The target is a lysozyme inhibitor LprI N-terminal domain-containing protein from Aliidiomarina.

Target sequence, possibly one domain of the protein: MKYKKISRTLCVLLQVVFLASCASTADKDEATTPEDEYRNLLTAAAYMRVLELFIATVAHSCTDLLGQDDATMDGIGDGWKNRNREYINAGRKLIMAHAYLNMQRKQAKLGEEKGFTVARAEAAEFGAAIERDSARMVNARLSGSHNDQLESCNNFADQVSTGRYDITPRLDRYLQLQRMVQITER

Starting antibody Fv, numbered sequentially along each chain: VH: QVQLVQSGAEVKKPGSSVKVSCKASGGTDAIFLISWVRQAPGQGLEWMGGINAKRGTTNYAQKFQGRVTITADESTSTAYMELSSLRSEDTAVYYCARLIVISKMPGFWGQGTLVTVSS VL: DIVMTQSPDSLAVSLGERATINCKSSQSLYTSKSKQNKFAWYQQKPGQPPKLLIYWASVRKSGVPDRFSGSGSGTDFTLTISSLQAEDVAVYYCQQNLNGLETFGQGTKVEIK

Predicted starting complex, target first:
């Protein structure tokens, strides 16, 4: 499975979920091949990475906006990490494993030195795609006037603390995320 | 989105106690910060007290100190307000409200519970 | 206790006109730590719970129409409805939460003239 193909798919799926607040198209297509299952697992891992970066970035930006009385915002971000730790850890493990396996494939095809260089560039592009998707979510959250941003920060804090971004059975990609955890734990 | 559902209306005799429940839905920490506010018929809003469920701390308005007890059960996402030694002037609608975490303003309100105190 | 005093107690305004409600606190609600006023405005329609409109004196809650605005700092605060609509007929309350002890103003009833 090529890195660019997976990266393009992940960007589309993450944008649809964020912007439309509706089910990912990939969730309706049950994995019937090892390649489909691998793509779904990598999509789930990228989703967790984008979400983690989004939460951290908004929490940081809101800390700056709210000033010295904002210790609550750090606790909210940490609370989310703690509640969703197994998914976050599994996603990070899978992305690292993918980067390593892709490097082995490229080295087998292109030779040790060239394969390493190509694989490293592809890992960097995968990370850049995650950052771009997270940045779009952050920008959508923190647009407008100063007061609009203050309301967004107050609203974000309540959404995070009440589980809006928690991994639960109601999430369309829940089965993919569960399988990701199962595979990376044991 | 936080939703608060309160227990049903009650009719009480003077001298008795009432315990109103407030169940929060919408995820974890939904009852983190709860205020209780009452409104007698045709009157304004009167804050009674509040609870920080995570710290286990309460604040009460001086008027109700000694008569009101506010508690919370995080495992059931339910807050409670108990008012003792009821009088006819305690006849009111009792609201619970969840505070916005950052601003600490009551931003999410229950539907209210009518408590009628009569002989 | 911090006393919150609204004026007027009652206000009749023609549809489409500006409504202005004032609230004065007995002490400053501004905190230098947060650089915010611990002050809010609520709307209550008959048979309904209160609804938060404005907090920190001027920050509009999501979903509240643009015609509602808040201003002021310290001890003097104003709620303005720029163009009164029929659905804005309600009682409006100011409220403070400076030290974790909430107090509400007595309320201002807004009616169509």
């Amino acid at each position: 499975m090529k890195y660019k193909k997976i990266s393009r798919t992940l960007c589309v799926l993450l944008q649809v979920v964020f912007l439309a607040s509706c089910a990912s198209t990939a969730d309706k297509d049950e994995a019937t091949t090892p390649e489909d299952e691998y793509r779904n697992l990598l999509t789930a891992a990228a989703y967790m990475r984008v979400l983690e970066l989004f939460i951290a970035t908004v929490a940081h930006s809101c800390t700056d906006l709210l000033g010295q009385d904002d210790a609550t915002m750090d606790g909210i971000g940490d609370g989310w990490k703690n509640r969703n730790r197994e998914y976050i850890n599994a996603g990070r493990k899978l992305i690292m494993a993918h980067a390593y396996l892709n490097m082995q494939r490229k080295q087998a095809k292109l030779g040790e030195e060239k394969g390493f260089t190509v694989a490293r560039a592809e890992a960097a592009e995968f990370g850049a795609a995650i950052e771009r998707d997270s940045a779009r979510m952050v920008n959508a959250r923190l647009s407008g006037s100063h007061n609009d941003q203050l309301e967004s920060c107050n609203n974000f804090a309540d959404q995070v603390s009440t589980g809006r971004y928690d991994i639960t059975p109601r999430l369309d990609r829940y089965l993919q995320l569960q399988r990701m955890v199962q595979i990376t734990e044991r | 989105q936080v939703q608060l559902v309160q227990s049903g209306a009650e009719v009480k005799k003077p001298g008795s106690s009432v315990k109103v429940s407030c169940k929060a839905s919408g995820g974890t920490d939904a009852i983190f910060l709860i205020s209780w506010v009452r409104q007698a018929p045709g009157q304004g809003l009167e804050w009674m007290g509040g609870i920080n469920a995570k710290r286990g701390t309460t604040n009460y308005a001086q008027k109700f100190q000694g008569r009101v007890t506010i508690t919370a059960d995080e495992s059931t996402s339910t807050a409670y307000m108990e008012l003792s030694s009821l009088r006819s002037e305690d006849t009111a609608v009792y609201y619970c409200a969840r505070l916005i975490v950052i601003s600490k303003m009551p931003g999410f309100w229950g539907q209210g519970t009518l408590v009628t105190v009569s002989s | 206790d911090i006393v919150m005093t609204q004026s007027p107690d009652s206000l009749a305004v023609s549809l489409g006109e500006r409504a202005t409600i004032n609230c004065k606190s007995s002490q400053s609600l501004y905190t230098s730590k947060s650089k915010q006023n611990k002050f809010a405005w609520y709307q209550q329609k008959p048979g309904q719970p209160p609804k938060l409109l404005i907090y920190w004196a001027s920050v509009r809650k999501s979903g509240v129409p643009d015609r509602f605005s808040g201003s002021g700092s310290g001890t003097d605060f104003t709620l303005t409805i720029s163009s009164l609509q029929a659905e804005d007929v309600a009682v409006y309350y100011c409220q403070q939460n400076l030290n974790g002890l909430e107090t509400f103003g007595q309320g201002t009833k807004v009616e169509i003239k």

All structures and binding effects described here are computed, not measured.

Trial 1 introduces heavy Thr28→Val/Ile100→Asn and light Ser34→Asn. The original residues, respectively, pack against the target's Arg83, pack against its Asn154 and graze its Leu66. Predicted binding is improved, and the variant becomes the current lead. Heavy Val28 adds packing and a backbone hydrogen bond with target Thr162, while heavy Asn100 hydrogen-bonds to target Asp158 and the Asn154 backbone. An amide plausibly suits this polar patch better than isoleucine, although no mutation is tested alone.

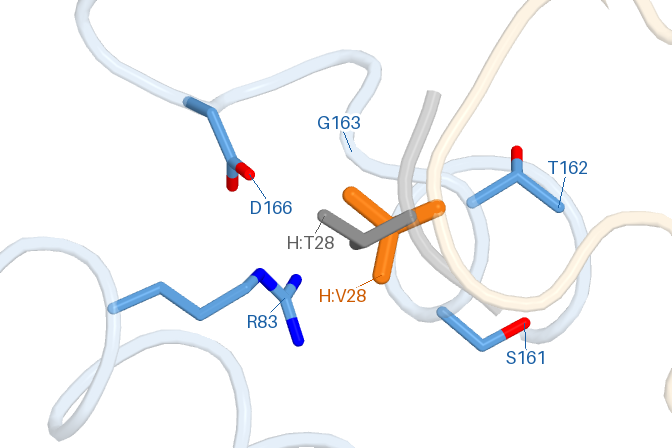
Heavy Thr28→Val near target Arg83 and Thr162, with the old side chain gray, the new one orange and target residues blue. These views use one predicted model apiece and draw its polar contacts as dashes; the discussion ignores those that don't recur across predictions.

Trial 2 combines heavy Ile102→Thr with light Val59→Thr. The isoleucine in CDR-H3 sits among target Leu66, Thr72, Met73, Asn154 and Ala157, and the valine in CDR-L2 covers Asn147, Leu150 and Glu151. The variant is expected to be a much weaker binder. Heavy Thr102 retains only target Leu66 and Asn154, and light Thr59 only Glu151. Both sites probably need more nonpolar surface than threonine offers.

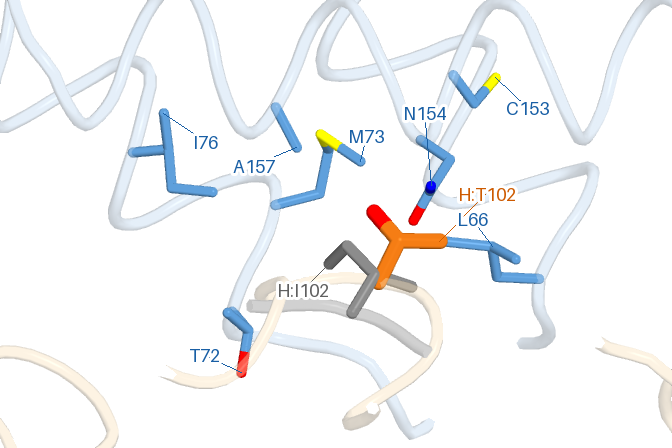
Heavy Ile102→Thr among target Leu66, Thr72, Met73, Asn154 and Ala157.

In trial 3, the mutations are heavy Gly27→Tyr/Ser103→Val and light Ser58→Lys. The glycine grazes target Thr162, while the heavy and light serines hydrogen-bond to target Asn154 and Asn147, respectively. The modelled interface deteriorates. Heavy Tyr27 reaches target Arg164, but the bonds at both serine positions disappear, as does that of heavy Val28. The added packing apparently does not compensate.

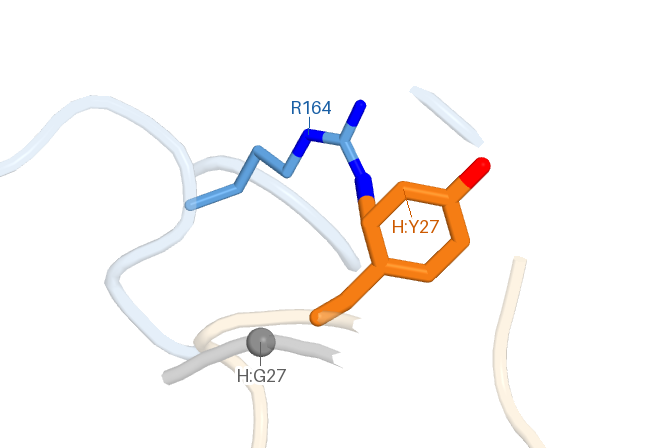
Heavy Gly27→Tyr beside target Arg164, with the old binder laid onto the new pose.

Trial 4 tests heavy Val101→His and light Lys61→Tyr. The valine contacts target Ala157 and bonds to Asp158 through its backbone, and the lysine forms a salt bridge with target Glu151. Predicted binding is sharply reduced. Both replacements touch the target only lightly, and the hydrogen bond and salt bridge are lost. The histidine ring may also unsettle CDR-H3, since neighbouring heavy Asn100 and Ser103 lose contacts.

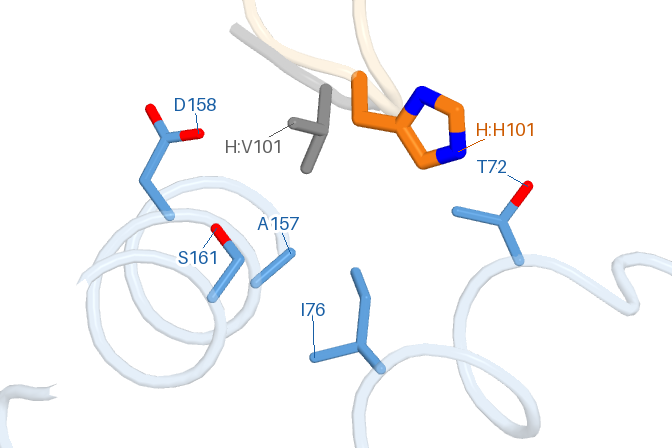
Heavy Val101→His near target Ile76, Ala157 and Asp158.

Trial 5 pairs heavy Val28→Phe, at target Arg83 and Thr162, with light Tyr55→Ser, at a framework residue that packs against and hydrogen-bonds to target Glu151 and Asn154. The pair is predicted to impair binding. Heavy Phe28 keeps only the Arg83 contact, and light Ser55 makes no lasting contact, presumably because it is too short.

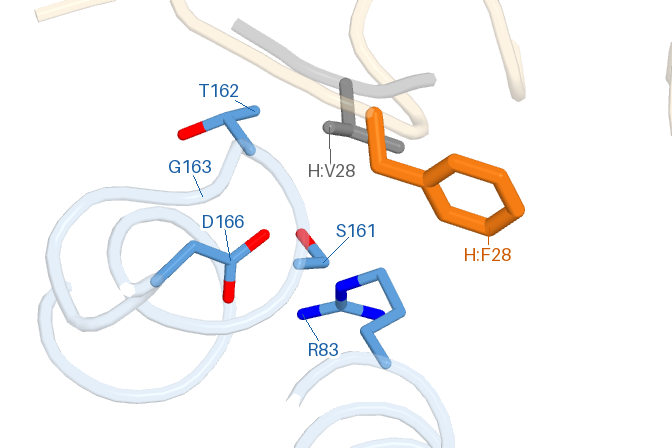
Heavy Val28→Phe near target Arg83 and Thr162.

Trial 6 applies heavy Arg98→Gln and light Tyr55→Asn/Val59→His/Ser62→Pro. The arginine forms a salt bridge with target Asp158, and all three light residues converge on target Glu151. The variant is predicted to bind far more weakly. No reliable pose emerges, so new contacts cannot be read, but removing a charge pair and several hydrogen-bonding groups together is a plausible cause.

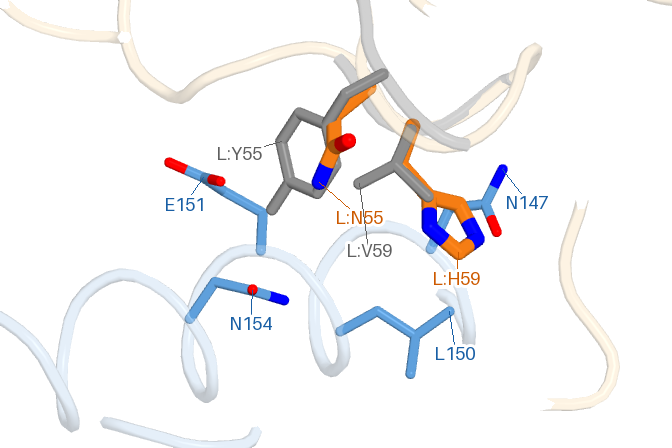
Light Tyr55→Asn/Val59→His near target Leu150, Glu151 and Asn154, with the variant laid onto the earlier design's pose.

Trial 7 makes heavy Gly26→Asn/Val28→Leu and light Lys61→Arg. The glycine brushes target Thr162, the valine packs and bonds there, and the lysine pairs with target Glu151. Predicted binding is reduced. Heavy Leu28 sits loosely without the backbone bond, heavy Asn26 makes no steady contact, and light Arg61 forms no salt bridge. Heavy Asp29 gains one with target Arg83, which apparently does not offset the losses.

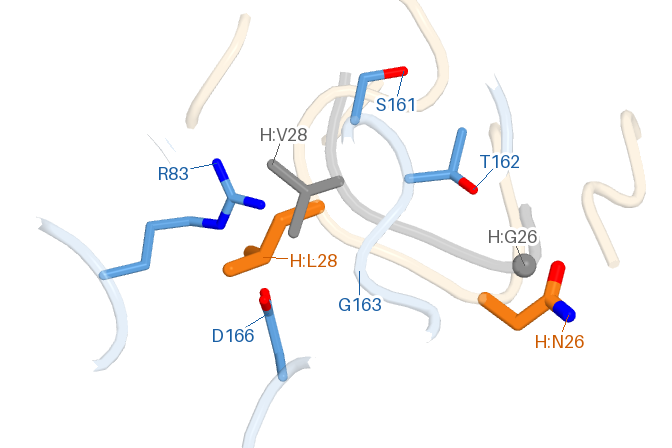
Heavy Val28→Leu/Gly26→Asn near target Arg83, Ser161 and Thr162.

Trial 8 combines heavy Leu99→Gln, at the fringe of target Asp158, with light Ser58→Tyr, at the serine bonded to target Asn147. This design is expected to be a weaker binder. Heavy Gln99 remains peripheral, while light Tyr58 trades the hydrogen bonds for packing, suggesting that Asn147 prefers a compact polar partner.

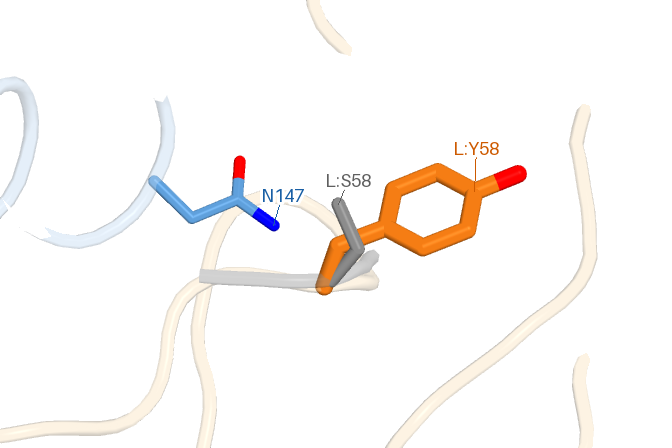
Light Ser58→Tyr beside target Asn147.

Trial 9 introduces heavy Asp29→Asn/Ile31→Leu/Ile102→Leu and light Phe39→Leu. Heavy Asp29 grazes target Ser161, heavy Ile102 fills the site around target Leu66 and Met73, and the other two make no steady contact. The modelled interface improves, making this variant the current lead. Heavy Leu102 keeps the isoleucine's contacts and adds target Cys153, and heavy Asn29 bonds to the target's Ser161 backbone. Light Lys61 and Ser62 also bond to target Asn155. Fuller nonpolar packing and the added bonds may both contribute.

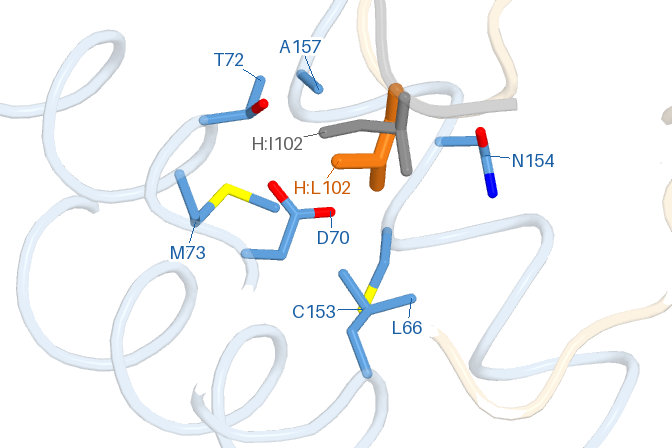
Heavy Ile102→Leu among target Leu66, Thr72, Met73, Cys153 and Asn154.

Trial 10 tests heavy Gly27→Lys/Val101→Met. The glycine lies at the edge of target Thr162, and the valine rests on Ile76 and Ala157 while bonding to Asp158. These mutations are predicted to impair binding. Heavy Met101 keeps that bond and packs more widely, but heavy Lys27 approaches target Arg170, and light Ser58 loses a bond to target Asn147. Repulsion between the positive charges may contribute.

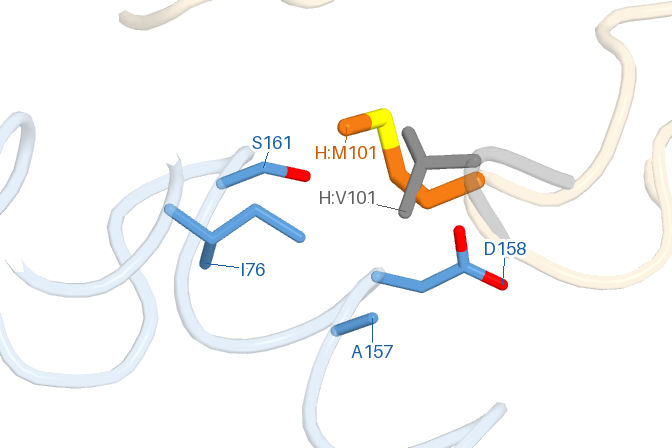
Heavy Val101→Met near target Ile76, Ala157, Asp158 and Ser161.

In trial 11, heavy Gly27→Asp/Ser103→Tyr accompanies light Arg60→Leu. The serine bonds to target Asn154 through its backbone, while the glycine and arginine skim target Thr162 and Glu151. The modelled interface deteriorates markedly. Heavy Asp27 forms a salt bridge with target Arg164, but the pose shifts, heavy Tyr103 lacks the serine's bond, and heavy Leu102 loses target Leu66 and Met73. Disturbed central packing probably outweighs the peripheral charge pair.

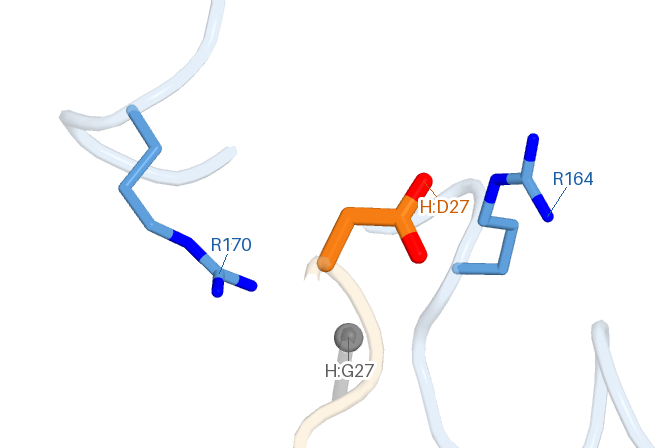
Heavy Gly27→Asp near target Arg164 and Arg170, with the old binder laid onto the new pose.

Trial 12 makes light Lys33→Arg/Val59→Gly. The lysine lies against target Asp69, and the valine against Leu150 and Glu151. The variant is predicted to bind more weakly. Light Arg33 only brushes the target's Gly67–Asp70 loop, Gly59 gives up the valine's packing, and Ser58 loses its bonds to target Asn147. The valine may help hold its neighbour in place, since those bonds also vanish with threonine at light 59.

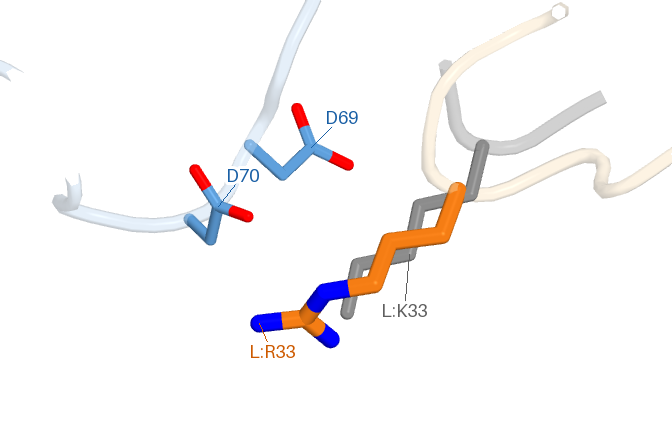
Light Lys33→Arg near target Asp69 and Asp70.

Trial 13 applies heavy Gly26→Asp/Asn100→Ala and light Arg60→Asn. The asparagine packs against target Asp158, while the glycine and arginine are marginal to target Thr162 and Glu151. Predicted binding is reduced. None of the replacements makes a firm contact, and heavy Leu102 loses target Leu66. Alanine is probably too small to cover Asp158.

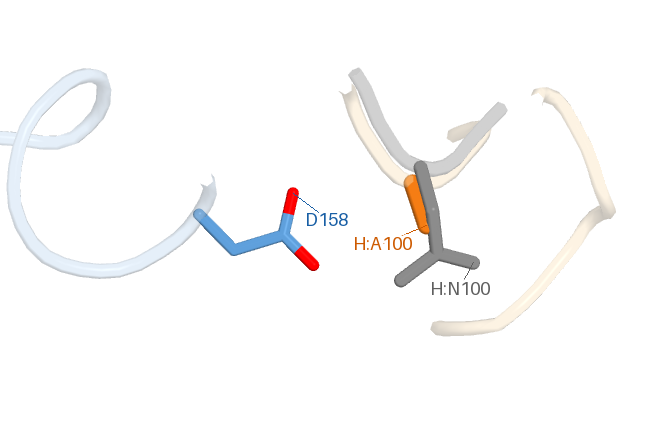
Heavy Asn100→Ala beside target Asp158.

Trial 14 combines heavy Gly27→Ala/Ser103→Arg with light Tyr55→Leu/Val59→Ile. The glycine borders target Thr162, and the others engage the target helix at Leu150, Glu151 and Asn154. A much weaker binder is expected. The complex cannot be placed with confidence, so the cause is uncertain, though losing the tyrosine hydroxyl and crowding the serine's site are candidates.

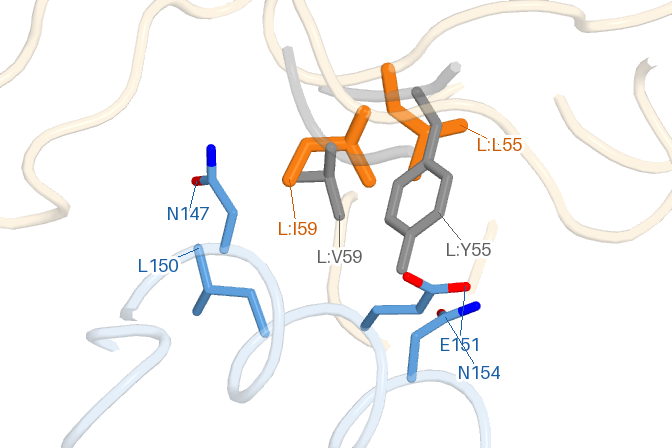
Light Tyr55→Leu/Val59→Ile near target Leu150, Glu151 and Asn154.

Trial 15 tests light Gln36→Leu/Lys61→Arg. The glutamine grazes target Leu150, and the lysine pairs with target Glu151 and bonds to Asn155. The variant is predicted to bind more tightly and becomes the current lead. Light Leu36 lightly touches target Leu66 and Leu150, a chemically suitable setting, and heavy Ser103 adds a bond to target Asn154. Light Arg61 again forms no salt bridge, so the contacts explain the gain only in part. Its presence in trial 7 as well leaves its own effect unresolved.

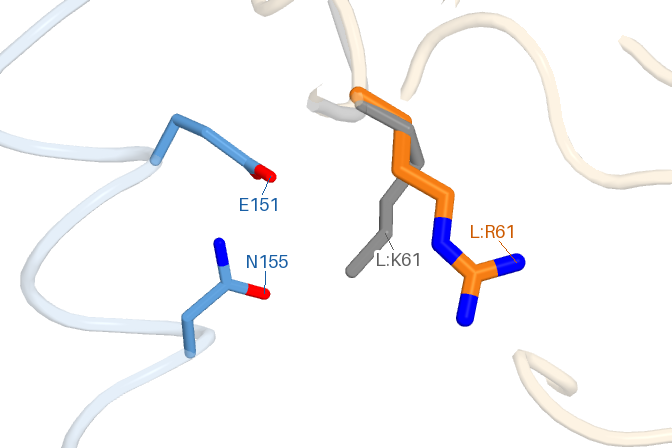
Light Lys61→Arg near target Glu151 and Asn155.

Trial 16 introduces heavy Val28→Ser/Arg98→Gly and light Tyr55→Gly/Ser58→Asn. In that order, the old residues engage target Arg83 and Thr162, Asp158, Glu151 and Asn154, and Asn147. Predicted binding is greatly reduced. Light Asn58 preserves the serine's bonds, but heavy Ser28 sits loosely and neither glycine holds the target. Loss of the arginine and tyrosine side chains is the likeliest cause.

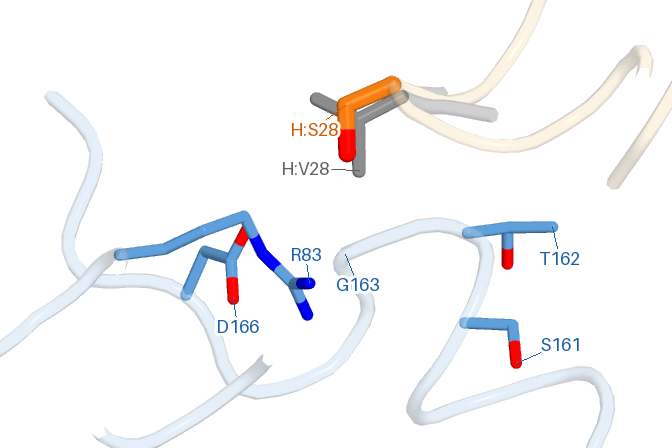
Heavy Val28→Ser near target Arg83, Ser161, Thr162 and Asp166.

The best design is that of trial 15, which retains the mutations of trials 1 and 9. It has a confidently modelled interface and is predicted to bind far more tightly than the starting antibody.

Final sequence: VH: QVQLVQSGAEVKKPGSSVKVSCKASGGVNALFLISWVRQAPGQGLEWMGGINAKRGTTNYAQKFQGRVTITADESTSTAYMELSSLRSEDTAVYYCARLNVLSKMPGFWGQGTLVTVSS VL: DIVMTQSPDSLAVSLGERATINCKSSQSLYTSKNKLNKLAWYQQKPGQPPKLLIYWASVRRSGVPDRFSGSGSGTDFTLTISSLQAEDVAVYYCQQNLNGLETFGQGTKVEIK

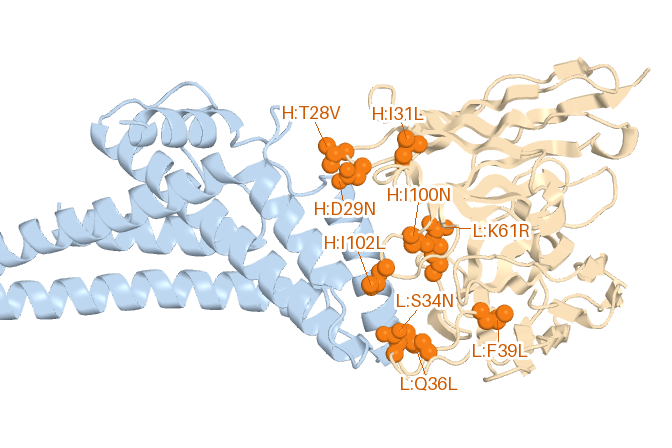
The final complex, with the target pale blue, the binder pale orange and side chains that differ from the start as orange spheres.

The predictions favor a binder that follows the target helix from Asn147 to Thr162 and fills the adjacent nonpolar site, although the combined mutations leave individual contributions inferred. Heavy 102 suits leucine or isoleucine against target Leu66, Thr72 and Met73, with valine at heavy 101 beside Ile76. Target Asp158 takes a positive partner in heavy Arg98 and an amide in heavy Asn100. Target Glu151 and Asn154 favor the ring and hydroxyl of light Tyr55, with small polar residues at heavy 103 and light 62. Light Trp56 and Val59 cover target Leu150, a compact hydrogen-bonding residue at light 58 meets Asn147, and heavy Val28 fits against Arg83 and Thr162.

The predictions disfavor shrinking heavy Arg98 or light Tyr55, placing a small polar residue at heavy 102, adding bulk at heavy 103 or light 58, and replacing heavy Gly26 or Gly27. They also argue against gaining peripheral salt bridges at the expense of central packing and backbone hydrogen bonds.